# Shaping a minibinder against the Hypp6079 protein

How do you hold on to a surface that is both oily and highly charged? This site on the Hypp6079 protein mixes leucine, valine and isoleucine with many lysines and arginines and a few aspartates. A binder has to cover the nonpolar side chains without stranding the charges beside them, and here that job falls to an 80-residue helical minibinder.

Target sequence: MSKRLHRHADCLRVLSKANPKLRKAILSSVPNDLLKSICDCSHNVLSGNIRLTPGQKRGLSRHKNTLRQLSNKKIPLSRKRRTLIQKGGFLSLLLSPIISAITSLFGGRK

Starting binder: SDDDDNATPEERREAARRARSALDRTVAVFNGGKASEEQLEKILEGLKALEHHAYGEKRSYSKALEALERLEEALEEAEQ

Predicted complex (target, then binder):
């Protein structure tokens, strides 16, 4: 798991739980490095690097084109930020399995 | 000079625990729906500063701690 994902684990966890108002506010103001960590999550899921339940897989398949956009390094981060603000309702589905994987590797950062 | 070099690992762990708690409290305040718009704006200002200094590329322990304290104050007001 990348160093970027570990650096932003707490903020990714917040995004996974945030209501739409908080989510949009966070996404509007966060540094590019956090946006890149969300893109890393999309890449890991699309690459099969993250264990998903059948329900998670079904839910994320509905957002496959958005996940591909986020994973595509040729697309500017500014467009990815806008997409996440407008279409970010899937973030809990994307981020929750990533947060579980990060937490299991580090064992209880309190 | 760089204050971040002088913080002990123990101090950094405690600040991290406080930050995680403040982030969880932020989620609870927003999801609870009881805080005024002014209270939510103060929380967001603290959250933005904390994100920048604690979790961004140019991190600073002293500035992150200041941001955390302001965020905690805003949360306390909203939770009353």
């Amino acid at each position: 798991m990348s160093k970027r994902l570990h650096r932003h684990a707490d903020c990714l966890r917040v995004l996974s739980k945030a209501n739409p108002k908080l989510r949009k506010a966070i996404l509007s103001s966060v540094p590019n490095d956090l946006l890149k960590s969300i893109c890393d999550c999309s890449h890991n899921v699309l690459s099969g690097n993250i264990r998903l339940t059948p329900g998670q897989k079904r839910g994320l398949s509905r957002h496959k084109n958005t996940l591909r956009q986020l994973s595509n390094k040729k697309i500017p981060l500014s467009r990815k930020r806008r997409t996440l603000i407008q279409k970010g309702g899937f973030l809990s589905l994307l981020l929750s399995p990533i947060i579980s994987a990060i937490t299991s590797l580090f064992g209880g950062r309190k | 000079s760089d204050d971040d070099d002088n913080a002990t690992p123990e101090e950094r762990r405690e600040a991290a625990r406080r930050a995680r708690s403040a982030l969880d409290r932020t989620v609870a305040v927003f999801n609870g729906g009881k805080a005024s718009e002014e209270q939510l704006e103060k929380i967001l200002e603290g959250l933005k500063a904390l994100e920048h200094h604690a979790y961004g590329e140019k991190r600073s322990y002293s500035k992150a701690l200041e941001a955390l304290e302001r965020l905690e104050e805003a949360l306390e007001e909203a939770e009353q």

At the start, the binder's first helix lies along target residues D10 to L22. Its second helix runs past target K21, A25, I26 and S29 and reaches back to H8 and C11. Every structure and outcome here is a computational prediction, and none comes from an assay.

## Trial 1: L40E

Q: Does L40E, in the binder's second helix, bring stronger predicted binding than the starting design has?

A: Yes, it does. Leucine only rests against target K21, whereas glutamate forms a salt bridge with it. Binder E37 gives up its own bridge to that lysine, and binder E57 stops touching target D33. The gain suggests that position 40 is a better place from which to meet the lysine's charge. L40E is carried forward.

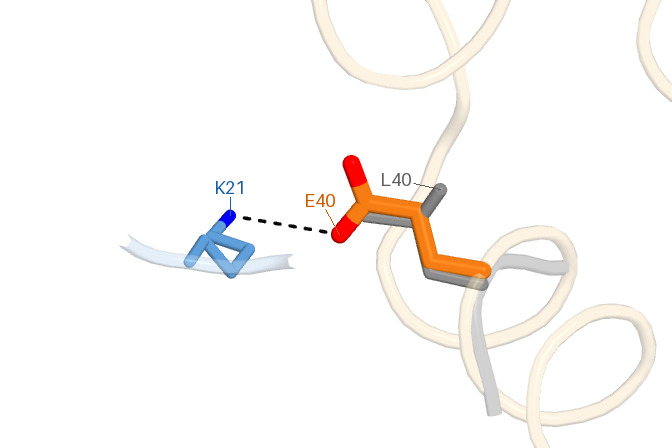
L40E beside target K21, with the old side chain in gray, the new one in orange and target residues in blue. Here and below, any dashes link polar atoms that lie close in one sampled model; some don't hold up in repeat predictions, and the text doesn't count them.

## Trial 2: R20K

Q: Relative to the best design so far, would R20K be expected to raise or lower binding?

A: Lower it, most likely. Arginine, in the first helix, lies against target D10, though near the positive R109. Lysine leaves D10 and settles against target R13, another positive residue, while binder F30 loses touch with target K21. Keeping the charge is apparently not enough, and R20 stays.

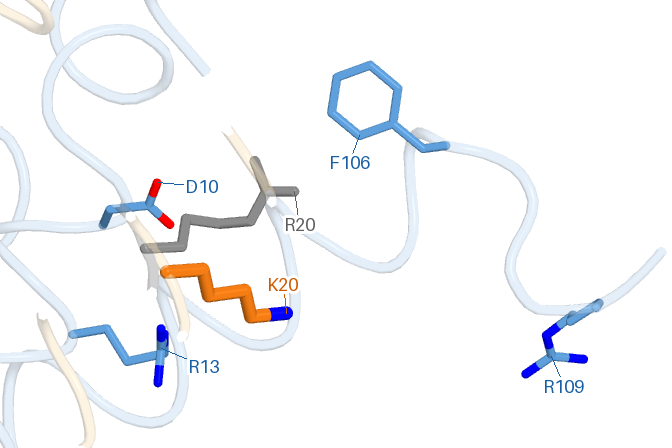
R20K with target D10, R13, F106 and R109.

## Trial 3: Y55I

Q: Is the Y55I variant worth synthesizing if the goal is tighter predicted binding?

A: No, it is predicted to bind far worse. Tyrosine, at the end of the second helix, covers target D10 and C11. Isoleucine meets target R7, H8 and L105 instead, the binder shifts, and its F30 comes away from target K21. A short, branched side chain seems a poor substitute for the flat ring.

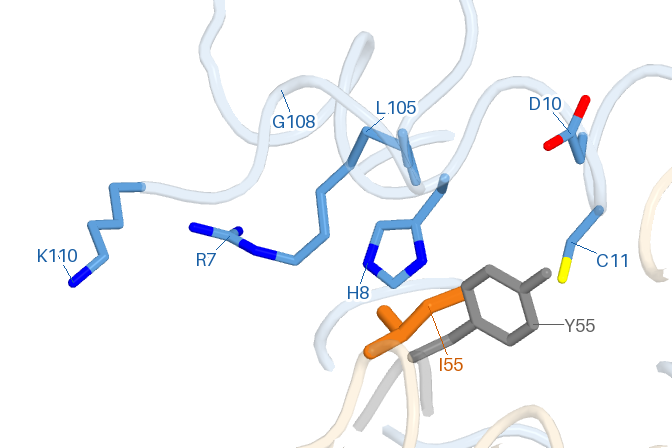
Y55I with target R7, H8, D10, C11 and L105.

## Trial 4: E40W and Y55Q

Q: Where does the variant with E40W and Y55Q land relative to the best design so far?

A: Far below it in predicted binding. The pair removes both the glutamate that bridges to target K21 and the ring over target D10 and C11. The variant cannot be placed on the target with confidence, so we have no new contacts to read, and this trial cannot divide the blame.

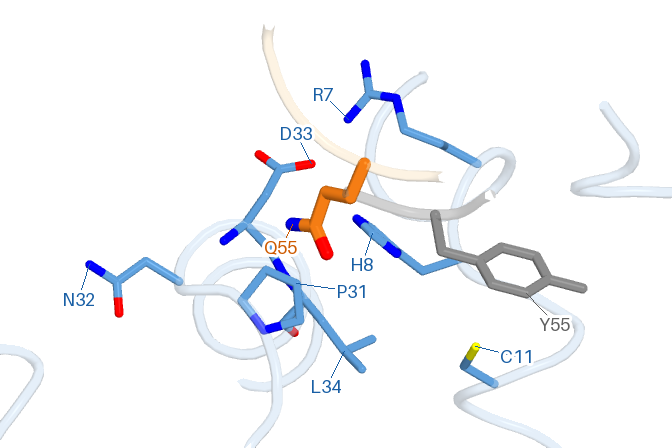
Y55Q near target R7, H8 and C11, with the variant laid onto the earlier design's pose.

## Trial 5: R20I

Q: Is the binder predicted to be worse after R20I than the best design so far?

A: Yes, much worse. Where arginine leans on target D10, isoleucine only grazes D10 and R13. Farther along the helix, binder F30 loses target K21, and binder N31 loses its hydrogen bond to the target's K17 backbone. This charged patch plausibly calls for a longer, polar side chain.

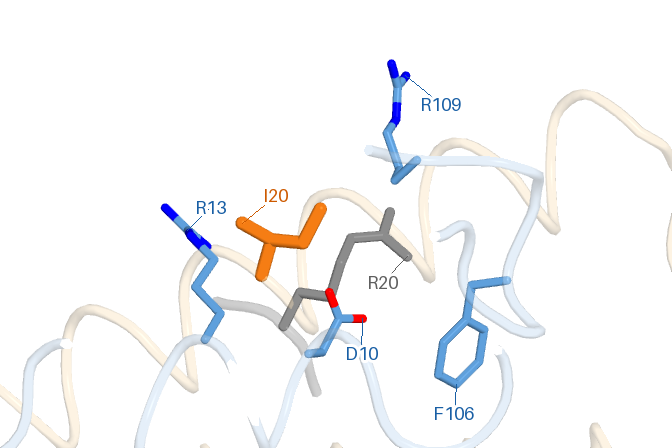
R20I with target D10, R13, F106 and R109.

## Trial 6: F30R and Y55W

Q: Do F30R and Y55W together strengthen predicted binding over the best design so far?

A: No, it weakens sharply, and no reliable bound arrangement emerges. Binder F30 had rested on target K21 and L22, with a backbone hydrogen bond to N19, while binder Y55 covered target D10 and C11. Arginine may be unwelcome beside a lysine, and tryptophan may be too bulky, but neither is tested alone.

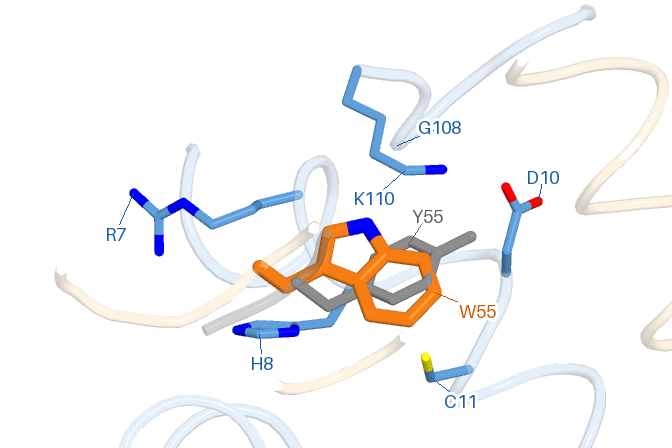
Y55W near target R7, H8, D10 and C11, with the variant laid onto the earlier design's pose.

## Trial 7: Y55Q

Q: Would Y55Q by itself be expected to raise or lower binding against the best design so far?

A: Lower it, and by a lot. Glutamine abandons target D10 and C11 for R7 and L105, hydrogen bonding to the target backbone at S104 and L105. The binder moves, bringing its A15 and A19 against target F106 and pulling its L47 off target I26. New contacts evidently need not repay the old ones. This mutation alone could also account for the result of trial 4.

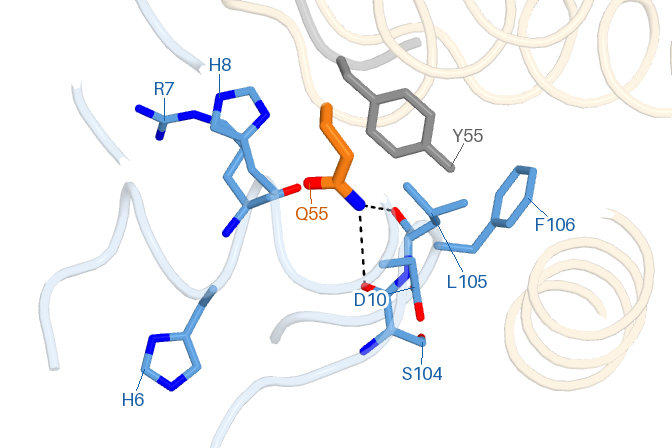
Y55Q with target R7, H8, D10, S104 and L105.

## Trial 8: T26Q

Q: If we want tighter predicted binding, is T26Q worth making?

A: No, it is expected to bind far worse. The compact threonine in the first helix sits against target L22, and with glutamine there is no trustworthy model of the complex. A likely reading is that a longer, polar side chain fits badly against this nonpolar spot.

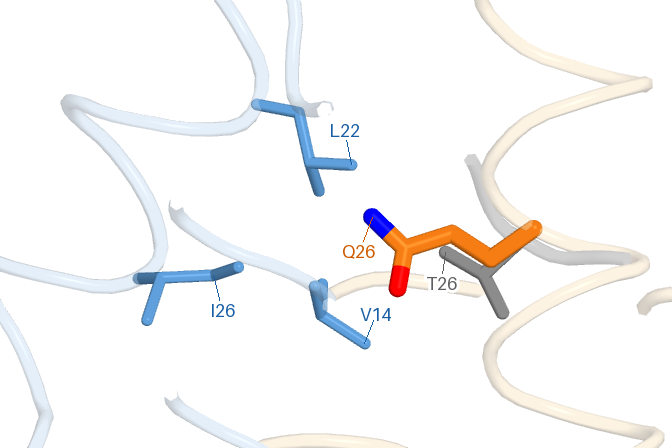
T26Q near target V14, L22 and I26, with the variant laid onto the earlier design's pose.

## Trial 9: L23V and Y55H

Q: Where do L23V and Y55H leave the binder relative to the best design so far?

A: Far below it, by prediction. Valine keeps the leucine's contacts with target D10 and V14 and adds R13, but histidine trades target D10 and C11 for R7. The binder repositions: its D24 gains a salt bridge to target K17, while its R20, T26 and F30 lose target D10, L22 and K21, respectively. This resembles the other changes at position 55, though valine may contribute.

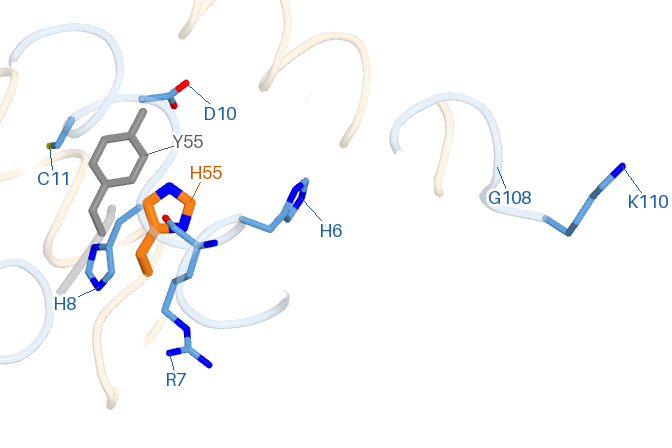
Y55H with target R7, H8, D10 and C11.

## Trial 10: R20D and T26F

Q: With R20D and T26F, should we expect a worse binder than the best design so far?

A: Yes, a far worse one. Aspartate leaves target D10 for a salt bridge with R13, and phenylalanine touches target V14 as well as L22. Both sound attractive, but the binder sits differently. Its D24 switches from target R13 to K17, its F30 loses the backbone bond to target N19, and its L47 leaves target I26. Either mutation could drive that rearrangement.

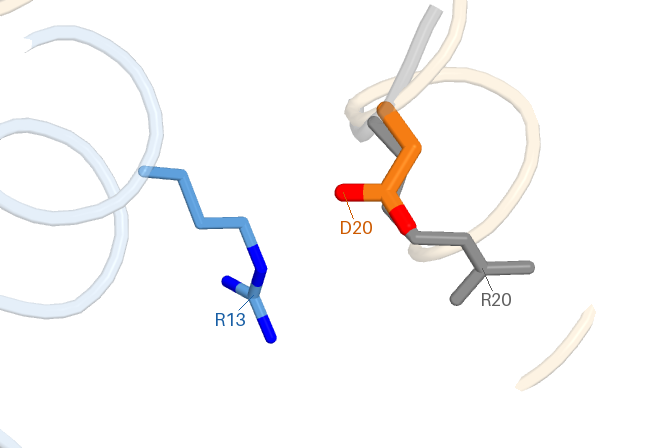
R20D beside target R13, with the old binder laid onto the new pose.

## Trial 11: K48R

Q: Does K48R bring stronger predicted binding than the best design so far?

A: No, the two are about equal. Lysine and arginine both lie against target S29 from the second helix. Each is long and positive, and this contact seems not to distinguish them. K48 is kept.

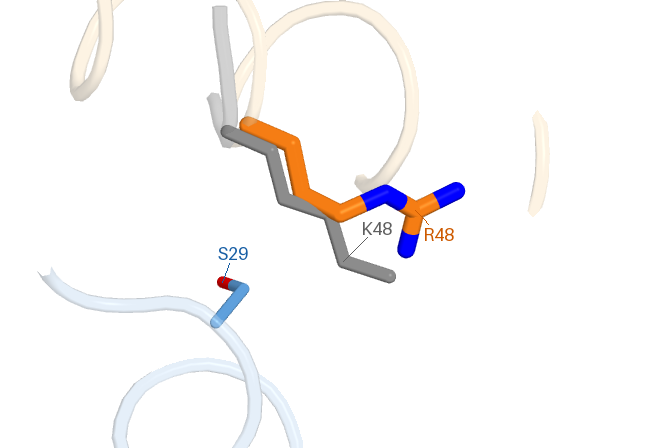
K48R beside target S29.

## Trial 12: L50I

Q: Compared with the best design so far, is L50I expected to raise or lower binding?

A: Lower it, most likely. Neither side chain at this second-helix position makes a lasting contact with the target, yet the binder shifts and its Y55 picks up target R7. The contacts do not explain the loss. Perhaps isoleucine's branching near the backbone disturbs the binder's own packing.

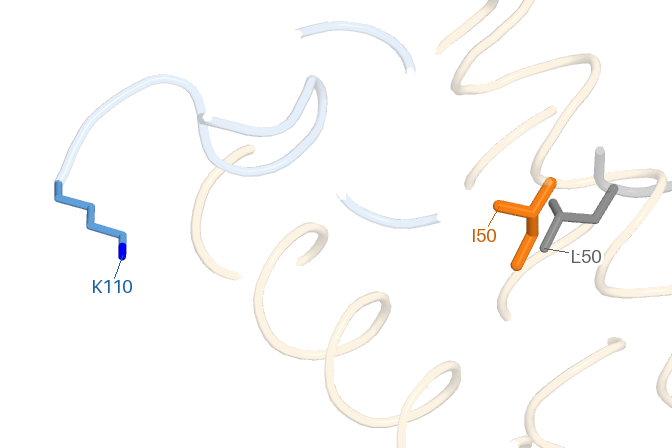
L50I with target K110.

## Trial 13: E51L

Q: Is E51L worth synthesizing in pursuit of tighter computed binding?

A: Yes, likely so, as predicted binding improves. From the second helix, glutamate and leucine alike only brush target C11, I26, S29, V30 and P31. Those neighbors are mostly nonpolar, so leucine may spare the cost of keeping a charge among them. Elsewhere, binder R20 gains a salt bridge with target D10. E51L joins L40E in the best design so far.

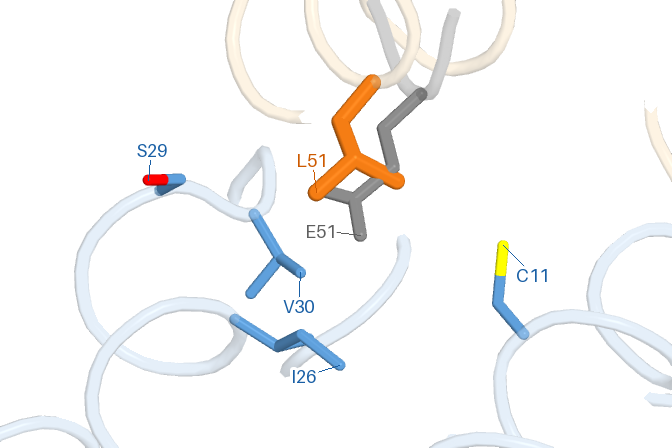
E51L with target C11, I26, S29 and V30.

## Trial 14: A15F and G46A

Q: Where does the variant with A15F and G46A land relative to the best design so far?

A: Above it in predicted binding. Neither position, one in each helix, holds a steady contact with the target before or after, although binder E57 gains a salt bridge with target K36. Alanine favors a helix more than glycine does, so the effect may be indirect, but we cannot credit either mutation separately. Both are carried forward.

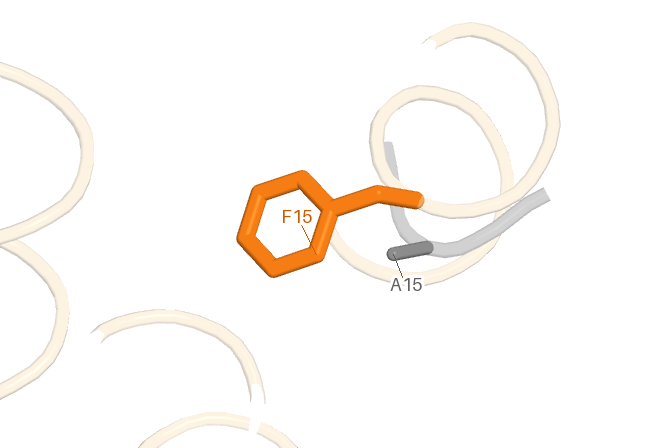
A15F, with no target residue close enough to be drawn.

## Trial 15: E40R and L44N

Q: Is the binder predicted to be worse after E40R and L44N than the best design so far?

A: Yes, far worse. Arginine replaces the salt bridge to target K21 with a contact between like charges. One turn along the helix, leucine's contact with target A25 gives way to an asparagine that scarcely reaches L22 and A25. Charge repulsion and lost nonpolar cover are both plausible causes.

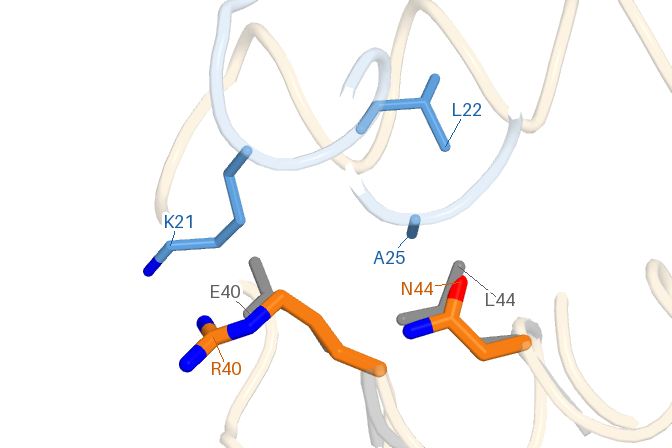
L44N and E40R with target K21, L22 and A25.

## Trial 16: Y55N

Q: Does Y55N strengthen predicted binding over the best design so far?

A: No, it weakens. In this design tyrosine rests on target H8 and C11, with a backbone hydrogen bond to H8. Asparagine still touches and hydrogen bonds to H8 but loses C11, and binder E57 lets go of target D33 and K36. Every replacement tried at position 55 that yields a usable model loses C11, which suggests that the tyrosine's reach matters.

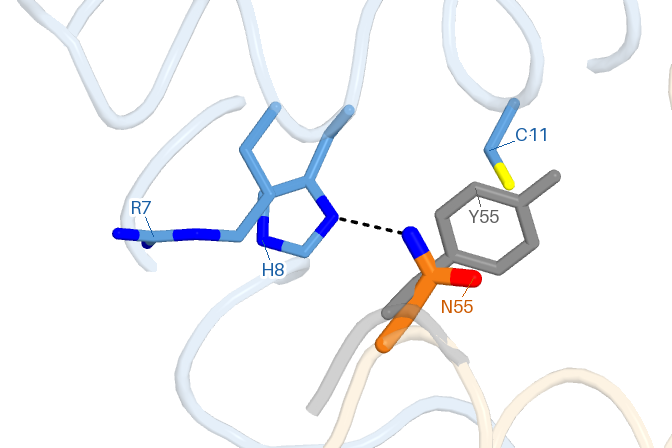
Y55N with target R7, H8 and C11.

## Trial 17: N31E

Q: Would N31E be expected to raise or lower binding relative to the best design so far?

A: Neither; it would likely leave binding about the same. Asparagine, at the end of the first helix, hydrogen bonds to the target backbone at K17 and N19. Glutamate only skims N19, while binder F30 regains target K21. Those bonds may be dispensable, or their loss may be offset. N31 is kept.

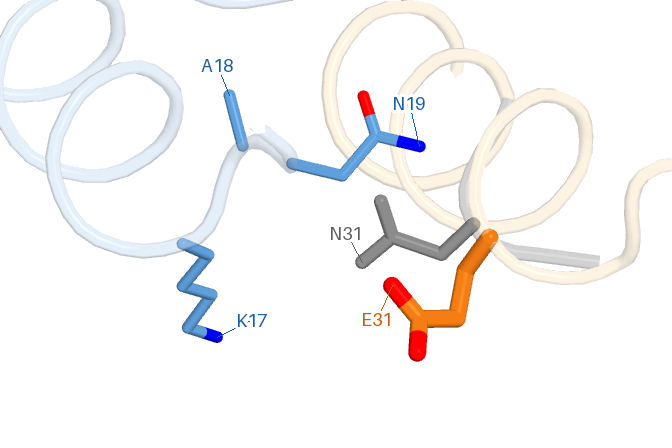
N31E with target K17, A18 and N19.

## Trial 18: D24I

Q: Is D24I worth making if tighter predicted binding is the aim?

A: No, it is predicted to bind worse. Aspartate in the first helix forms a salt bridge with target R13, while isoleucine finds no stable partner. Binder E40 gains packing against target K21, but binder Y55 loses its backbone bond to target H8, and binder E57 leaves target D33. The target's arginine appears to favor an acid opposite it.

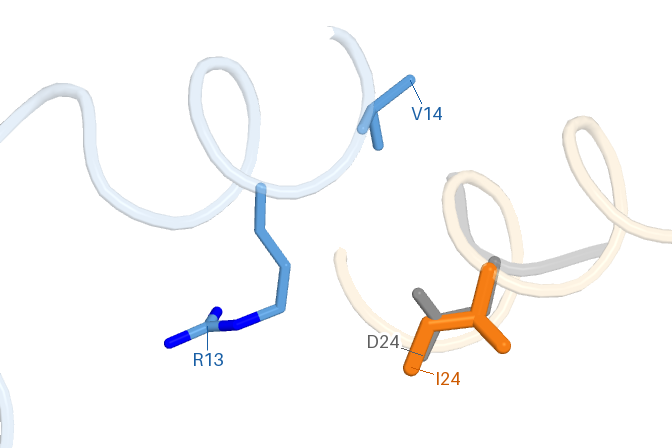
D24I with target R13 and V14.

## Trial 19: R20L and R59K

Q: Where do R20L and R59K put the binder relative to the best design so far?

A: Far below it in predicted binding. Leucine still touches target D10 but cannot make the arginine's salt bridge to it, or its hydrogen bond to the target's K110 backbone. Lysine at binder loop position 59 stays near target R7, as arginine did, and binder E57 loses its bridge to target K36. Earlier trials make R20L the likelier cause, though it is not isolated.

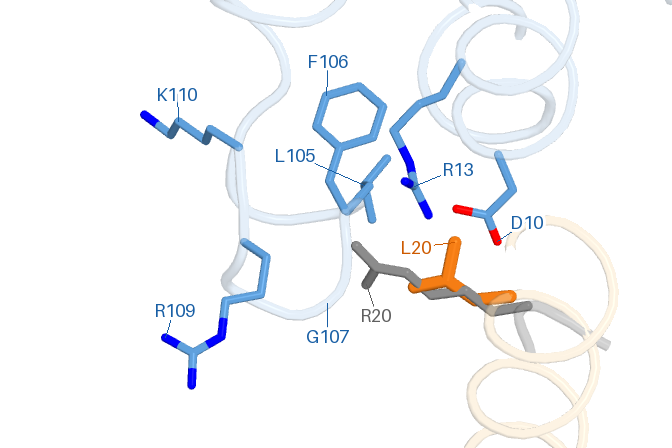
R20L with target D10, R13, R109 and K110.

## What this target wants from a binder

The best design overall comes from trial 14 and carries A15F, L40E, G46A and E51L. It is predicted to bind far better than the start, and its interface is modelled with confidence.

Final binder: SDDDDNATPEERREFARRARSALDRTVAVFNGGKASEEQEEKILEALKALLHHAYGEKRSYSKALEALERLEEALEEAEQ

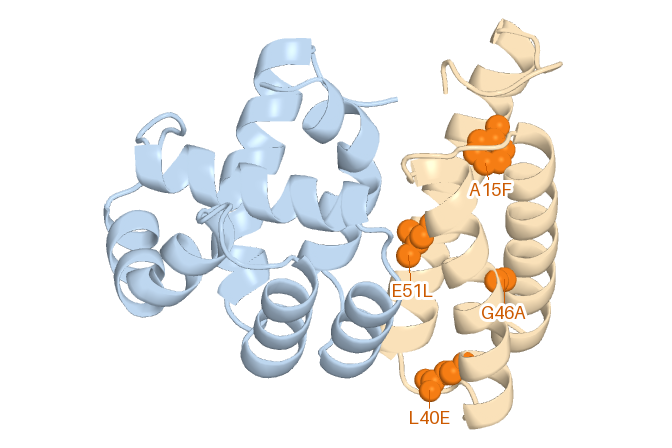
The whole final complex, with the target in pale blue, the binder in pale orange and the side chains that differ from the start as orange spheres.

The predictions favor charges matched to particular partners: arginine at binder position 20 for target D10, and acids at binder positions 24 and 40 for target R13 and K21. They also favor tyrosine at binder position 55, against target H8 and C11, and a compact side chain such as threonine at position 26, against target L22.

Between these points runs a largely nonpolar surface, where binder L23 and V27 cover target V14, and binder F30, L44 and L47 meet target L22, A25 and I26. None of these is changed alone, so their individual importance is uncertain. Leucine is preferred to glutamate at binder position 51, and F15 and A46 are favored as a pair. Binder positions 31 and 48 tolerate the one substitution tried at each.

The predictions argue against replacing binder R20 or Y55, putting glutamine at position 26, removing the acid at position 24, or combining a positive charge at position 40 with a small polar residue at 44. They also counsel care with mild-looking swaps such as R20K and L50I, and with any new contact that comes at the price of moving the whole binder.